# Side-chain swaps in a minibinder against a DUF2267 protein

Target, a DUF2267 domain-containing protein from Chelatococcus reniformis: MIKTSLHAFAERTLDAAKISSNDVRELATRILPHDIMHRDEADLLIALDRMIDDKPTAWDDLFVRLIVDFVVWSMRPTGRVNADIAAWLTTSLAAGNGPTEAGVAAALEIVREAEQVDEALVSFVLQGAQDKRRINAPLHPHRQPRAA

Starting minibinder, 71 residues: HEEEEEEEEEESEEEDEELERLLEKLKELYEMYEELMSNGGDPDEEEFEEIILLIEKLAKQIEEVEEEKEQ

The site ran from target Leu108 to Arg133, covering helical stretches and the loop between them, Ala114 to Asp118. It offered hydrophobic side chains, including Val111, Val117, Val122 and Leu126, among charged ones such as Arg112, Glu119 and Arg133. Every swap below is in the binder, and every residue numbered above 100 belongs to the target.

All structures and binding outcomes here were computed, and none was measured. The starting design, which had no reliable placement on the target, served as the first lead.

## Mutant 1

Gly40→Ile/Glu47→Asp/Lys57→Trp/Glu64→Tyr weakened predicted affinity. The swaps fell in the binder's connecting loop and second helix. Neither this mutant nor the start docked convincingly, so contacts could not explain the decline, and the start remained the current lead.

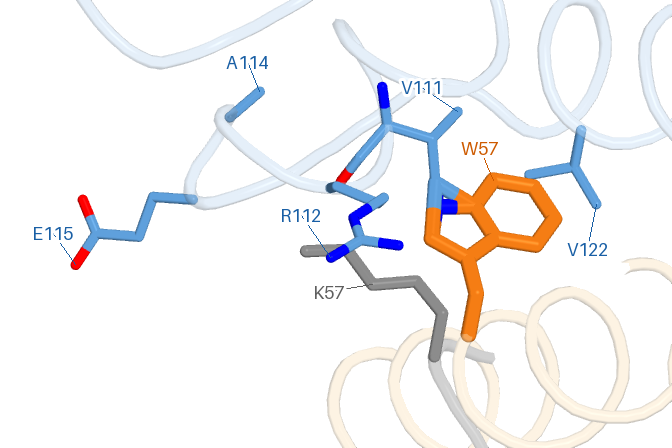
Lys57→Trp near target Val111, Arg112 and Ala114, with the old side chain gray, the new one orange and target residues blue. Only one of the repeated predictions is pictured each time, with dashes for its possible hydrogen bonds; a bond that most other predictions lack is treated as absent in the text.

## Mutant 2

Met32→Phe sent predicted binding sharply upward. A well-defined complex appeared, with the new ring on the binder's first helix lying against target Leu126, Ala129, Gln130 and Arg133. A broad, rigid ring probably filled this patch better than flexible methionine and gave the binder an anchor. The mutant became the current lead.

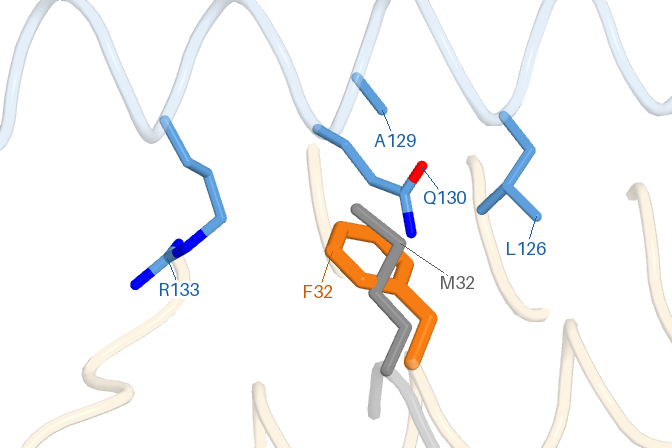
Met32→Phe beside target Leu126, Ala129, Gln130 and Arg133.

## Mutant 3

Glu50→Pro/Gln61→Met was judged strongly destabilizing for the modelled complex. Both swaps were in the second helix. Pro50 still met target Leu108, while Met61 kept glutamine's contact with Val117 but lost its backbone hydrogen bond there and its contact with Gln116. Proline disrupts helices and was a plausible culprit, though untested alone. New contacts elsewhere, including a salt bridge from binder Glu49 to Arg112, did not save the pair.

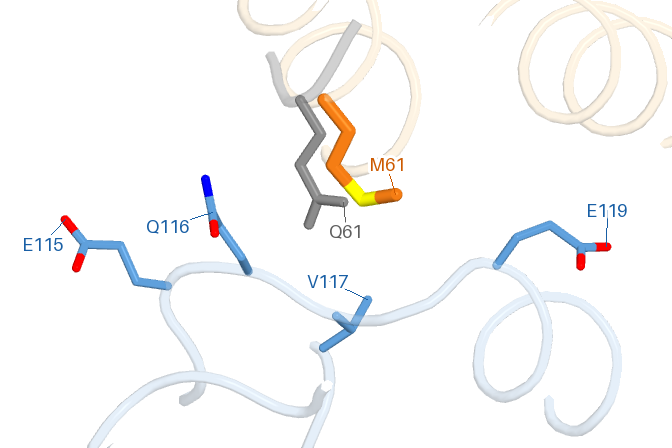
Gln61→Met near target Gln116, Val117 and Glu119.

## Mutant 4

With Gly41→Gln/Glu50→Tyr in place, predicted binding fell steeply. In the current lead, the backbone of loop residue Gly41 hydrogen-bonded to target Arg133, and Glu50 rested against Leu108. The mutant had no dependable placement. Losing glycine's flexibility or crowding position 50 with a ring could each have been responsible, and both swaps were dropped.

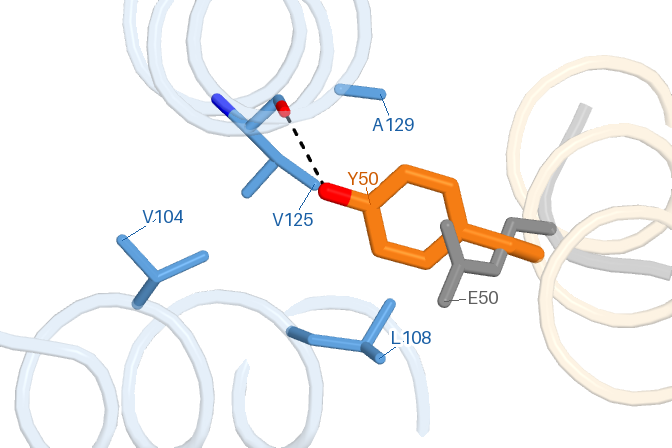
Glu50→Tyr near target Leu108, Val125 and Ala129.

## Mutant 5

Once Pro43→Gln/Leu54→Glu was introduced, the design became a much weaker binder in the model. Pro43 in the loop had only grazed target Arg133, whereas Leu54 in the second helix had nestled against Val122 and Val125. The defined complex disappeared. Putting a charge against those valines was the likelier cause, although the swaps were not separated. Neither was kept.

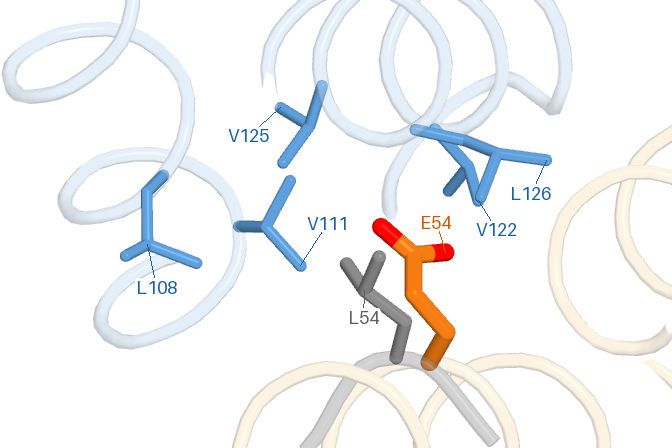
Leu54→Glu, laid onto the earlier design's pose, near target Val122, Val125 and Leu126.

## Mutant 6

Phe32→Asp/Leu53→Ile greatly weakened predicted affinity and was set aside. The binder no longer docked convincingly, losing the ring's hold on target Leu126 and its neighbors along with Leu53's contacts with Leu108 and Arg112. Small, charged aspartate is a poor substitute for an aromatic anchor, which probably mattered more than the change between two hydrophobic isomers.

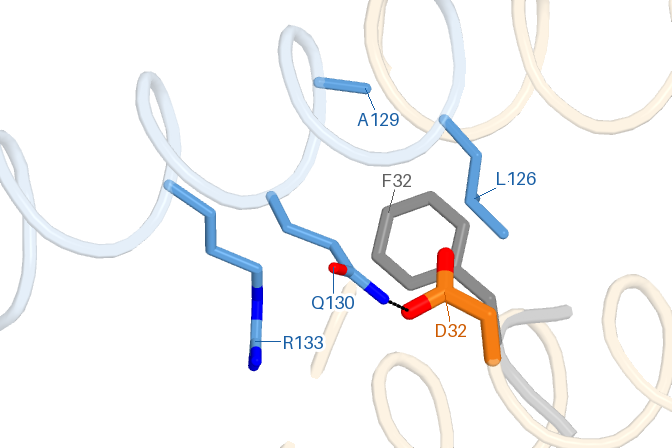
Phe32→Asp near target Leu126, Ala129, Gln130 and Arg133.

## Mutant 7

For Leu36→Ile, the direction of predicted binding was steeply downward. Both side chains, late in the first helix, leaned on target Arg133, so the contacts did not explain the loss. The current lead kept its leucine.

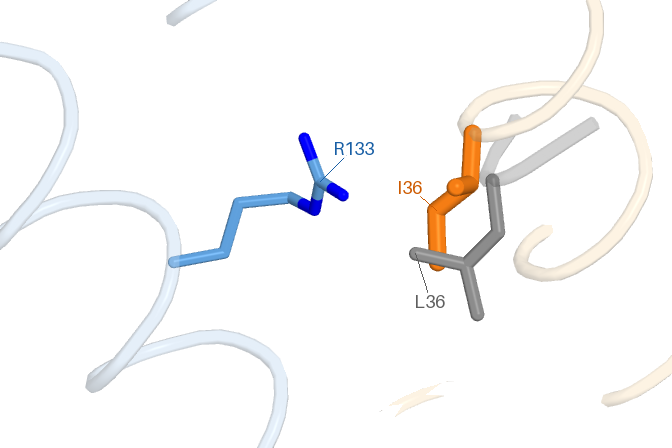
Leu36→Ile beside target Arg133.

## Mutant 8

The computed verdict on Lys25→Thr/Glu50→Thr was stabilizing for binding. In the first helix, Thr25 gave up lysine's hydrogen bond to target Ser123 and sat against Glu119 and Val122. Thr50 only brushed Leu108 and Val125, while binder Leu54 gained contact with Leu126. Shorter, uncharged side chains may have let the hydrophobic surfaces settle together, but neither swap could be credited alone. Both entered the current lead.

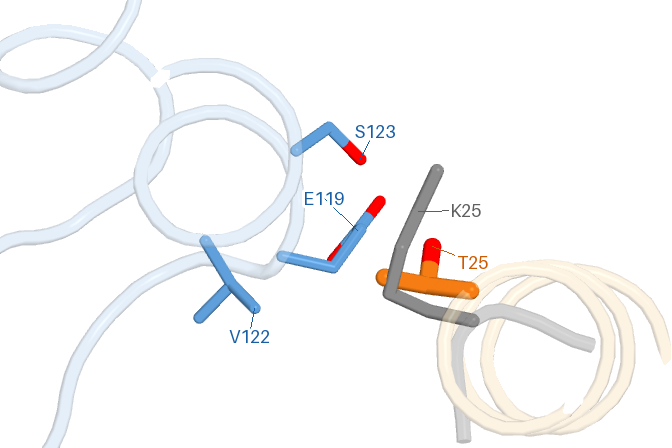
Lys25→Thr beside target Glu119, Val122 and Ser123.

## Mutant 9

With Glu28→Lys/Glu47→Met/Leu53→Tyr/Lys57→Met in place, modelled binding dropped heavily. Met47 could not keep glutamate's salt bridge to target Arg133, and Met57 lost lysine's hydrogen bonds to the backbone of Val111 and Ala114. Tyr53 gained a hydrogen bond to the Arg112 backbone, and position 28 stayed marginal. The lost polar contacts probably outweighed that gain, and the set was discarded.

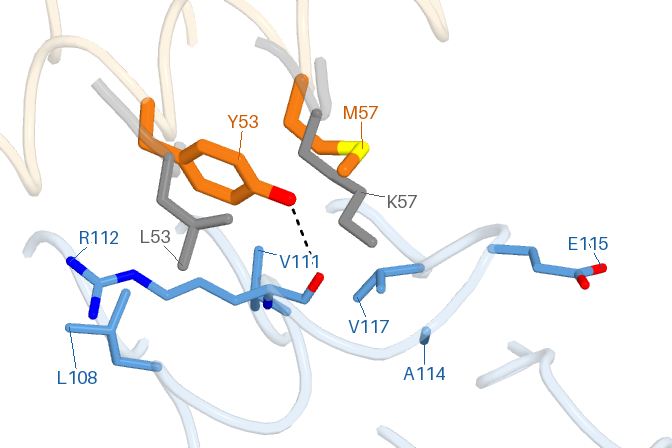
Lys57→Met and Leu53→Tyr near target Val111, Arg112, Ala114 and Val117.

## Mutant 10

Once Glu47→Arg was introduced, the design became a weaker binder by prediction. This second-helix position traded its salt bridge with target Arg133 for a positive charge close to that same arginine. Binder Glu35 picked up a salt bridge to Arg133, but Leu36 and Gly41 lost their contacts with it. Charge repulsion was the natural reading, and Glu47 was retained.

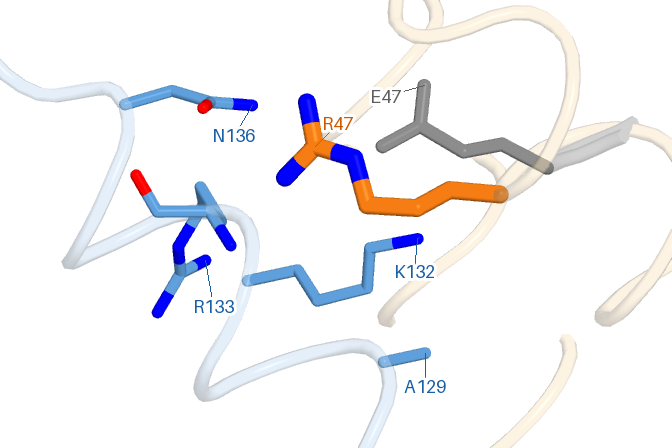
Glu47→Arg near target Ala129, Lys132 and Arg133.

## Mutant 11

Leu22→Ser/Leu29→Ala/Leu36→Ile/Gln61→Ile improved predicted affinity. Ile61 lay against target Val117 and Glu119, replacing glutamine's hydrogen bond to the Val117 backbone, which was evidently dispensable. On the first helix, Ser22 skimmed Glu119 as leucine had, Ala29 withdrew from Val122 and scarcely reached Leu126, and Ile36 eased off Arg133. Binder Thr25 gained a hydrogen bond to Glu119.

Hydrophobic contact at 61 and a reseated first helix may both have helped, but no swap was shown to be responsible. All four entered the current lead, including Leu36→Ile, which had fared badly alone in an earlier background.

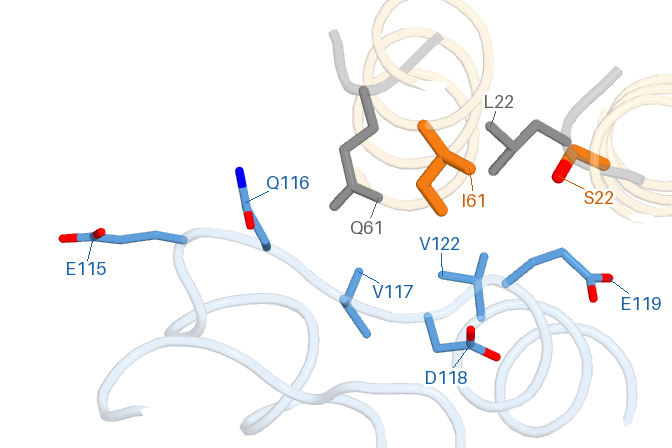
Gln61→Ile and Leu22→Ser near target Gln116, Val117 and Glu119.

## Mutant 12

Glu28→Arg/Leu58→Ile left predicted binding about level. Where Glu28 had hardly reached the target, arginine hydrogen-bonded to Ser123 and lay along Leu126. In the second helix, Ile58 met Glu119 instead of Val122, and binder Lys57 lost touch with Val117. The gains and losses may have cancelled or simply been minor. The current lead stood.

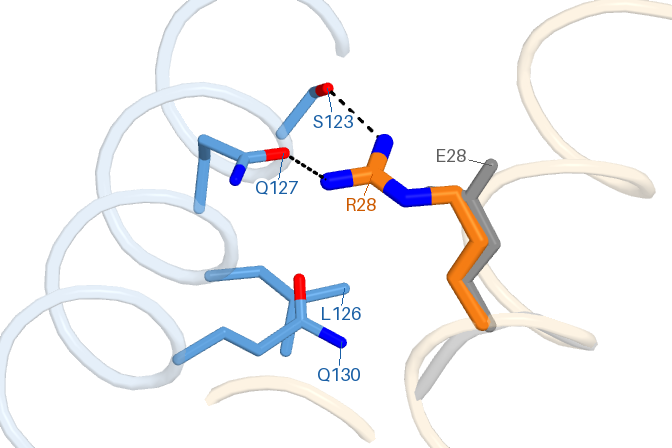
Glu28→Arg near target Ser123, Leu126 and Gln130.

## Mutant 13

Ser22→Arg was destabilizing for computed binding. Arginine made fuller contact with target Glu119, though without a salt bridge, and binder Glu18 no longer sat near the like-charged Asp118. These changes looked favorable and did not account for the result. Ser22 stayed.

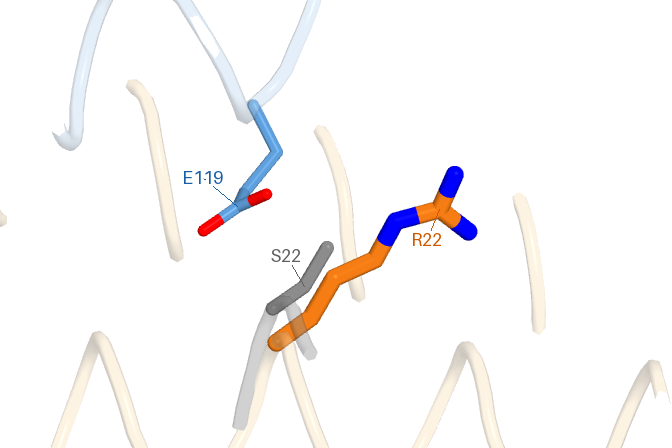
Ser22→Arg beside target Glu119.

## Mutant 14

With Arg21→His/Phe32→Tyr/Leu53→Val/Lys57→Gln in place, predicted binding fell a long way. Tyr32 kept most of phenylalanine's patch but lost target Arg133, as did binder Glu35 and Glu47 in their close contacts. Gln57 held the hydrogen bond to the Val111 backbone but let go of Ala114 and Val117. Val53 traded Val111 for Leu108, and position 21 remained peripheral. The binder seemed to have loosened at both ends of the site, and none of the swaps was kept.

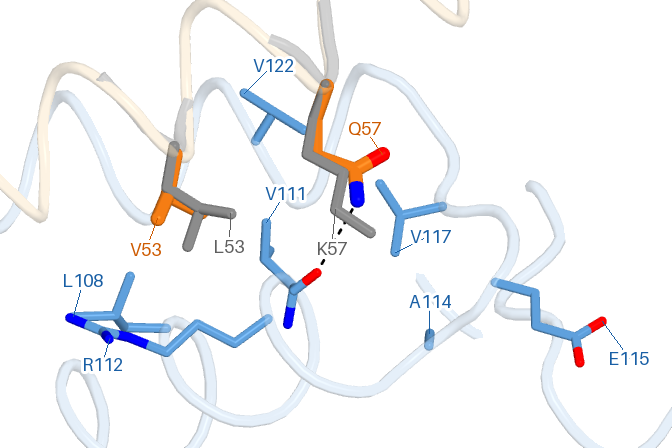
Lys57→Gln and Leu53→Val near target Leu108, Val111, Arg112 and Ala114.

## Mutant 15

Once Tyr33→Arg/Leu58→Ile was introduced, the binder was predicted to be neither tighter nor weaker. Position 33, in the first helix, had no lasting target contact with either residue, and Ile58 met target Val122 as leucine had. Little changed at the interface, and the current lead was retained.

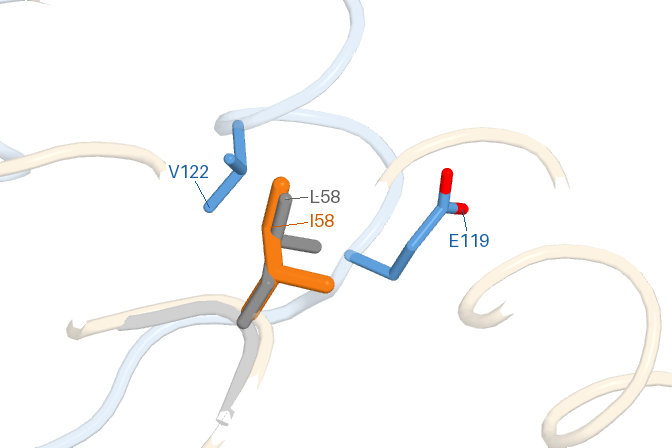
Leu58→Ile near target Glu119 and Val122.

## Mutant 16

Ile36→Gln severely weakened predicted affinity. Isoleucine had made only glancing contact with target Arg133, yet the mutant could not be placed reliably. That contact seemed too slight to explain the loss. A hydrophobic residue here may have supported the binder's own fold near Phe32, and Ile36 was kept.

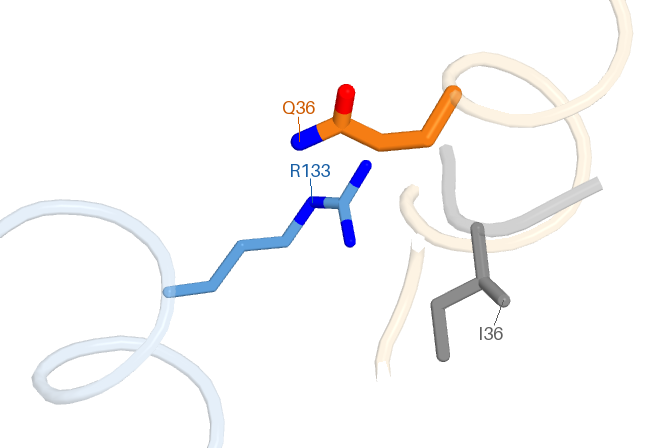
Ile36→Gln, laid onto the earlier design's pose, beside target Arg133.

## Mutant 17

Thr25→Tyr/Glu64→Leu drove predicted binding far downward. The binder shifted: Tyr25 left threonine's place by target Glu119 and Ser123 for Leu126, Gln130 and a hydrogen bond to Arg133, while binder Phe32 lost Leu126 and Ala129. Leu64, in the second helix, could not keep glutamate's hydrogen bond to Gln116. The new ring may have competed for the anchor's patch, though it was not tested alone. The pair was dropped.

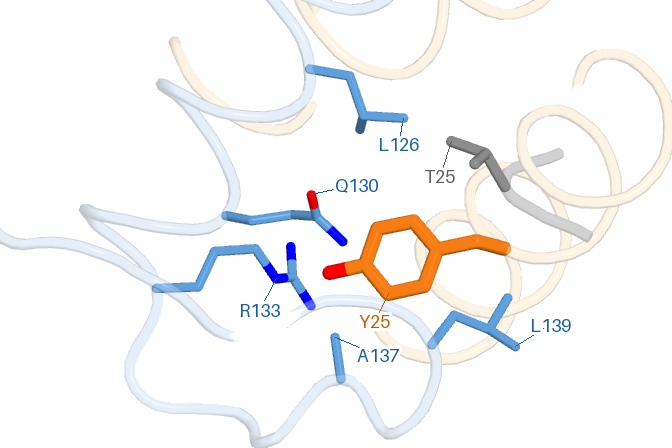
Thr25→Tyr near target Leu126, Gln130 and Arg133, with the old binder laid onto the new pose.

## Mutant 18

Glu28→Arg/Glu45→Pro was roughly neutral for modelled binding. Arg28 again reached target Ser123 and Leu126 without evident benefit. Position 45 had no steady target contact, and proline may have been tolerated because it lay near the start of the second helix. Neither swap was carried forward.

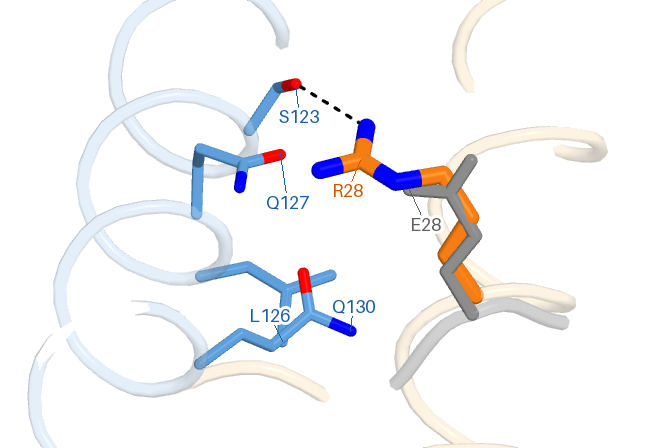
Glu28→Arg beside target Ser123, Leu126 and Gln130.

## The best design and what the target wants

Mutant 11 was the best overall, with a confidently modelled interface and far better predicted binding than the start. It carried Leu22→Ser/Lys25→Thr/Leu29→Ala/Met32→Phe/Leu36→Ile/Glu50→Thr/Gln61→Ile.

Final sequence: HEEEEEEEEEESEEEDEELERSLETLKEAYEFYEEIMSNGGDPDEEEFETIILLIEKLAKIIEEVEEEKEQ

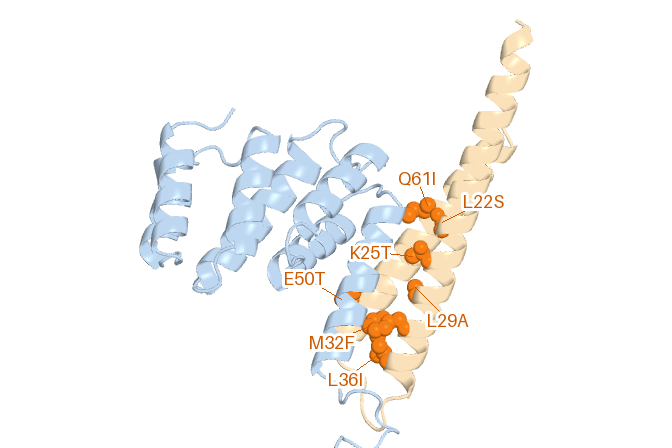
The whole final complex, with the target pale blue, the binder pale orange and side chains that differ from the start as orange spheres.

The predictions favored, above all, phenylalanine at binder position 32 against target Leu126, Ala129, Gln130 and Arg133. They also favored a hydrophobic face on the second helix: Leu53 against Val111 and Arg112, Leu54 against Val122, Val125 and Leu126, leucine or isoleucine at 58, and Ile61 against Val117.

Polar contacts framed that face in the best model. Binder Glu35 and Glu47 formed salt bridges with target Arg133, Lys57 hydrogen-bonded to the backbone of Val111 and Ala114, Lys60 to that of Glu115, and Glu64 to Gln116. Small residues suited positions 22, 25, 29 and 50, with Thr25 hydrogen-bonding to Glu119, although these arrived only in combinations.

Single swaps argued against arginine at 47 or 22 and glutamine at 36, where even the choice between leucine and isoleucine appeared to depend on the surrounding sequence. Combined swaps argued, less firmly, against acids at 32 or 54, tyrosine at 25 or 50, proline at 50, and replacing Lys57. The predictions favored keeping the aromatic anchor and its supporting contacts intact over adding new ones at the rim.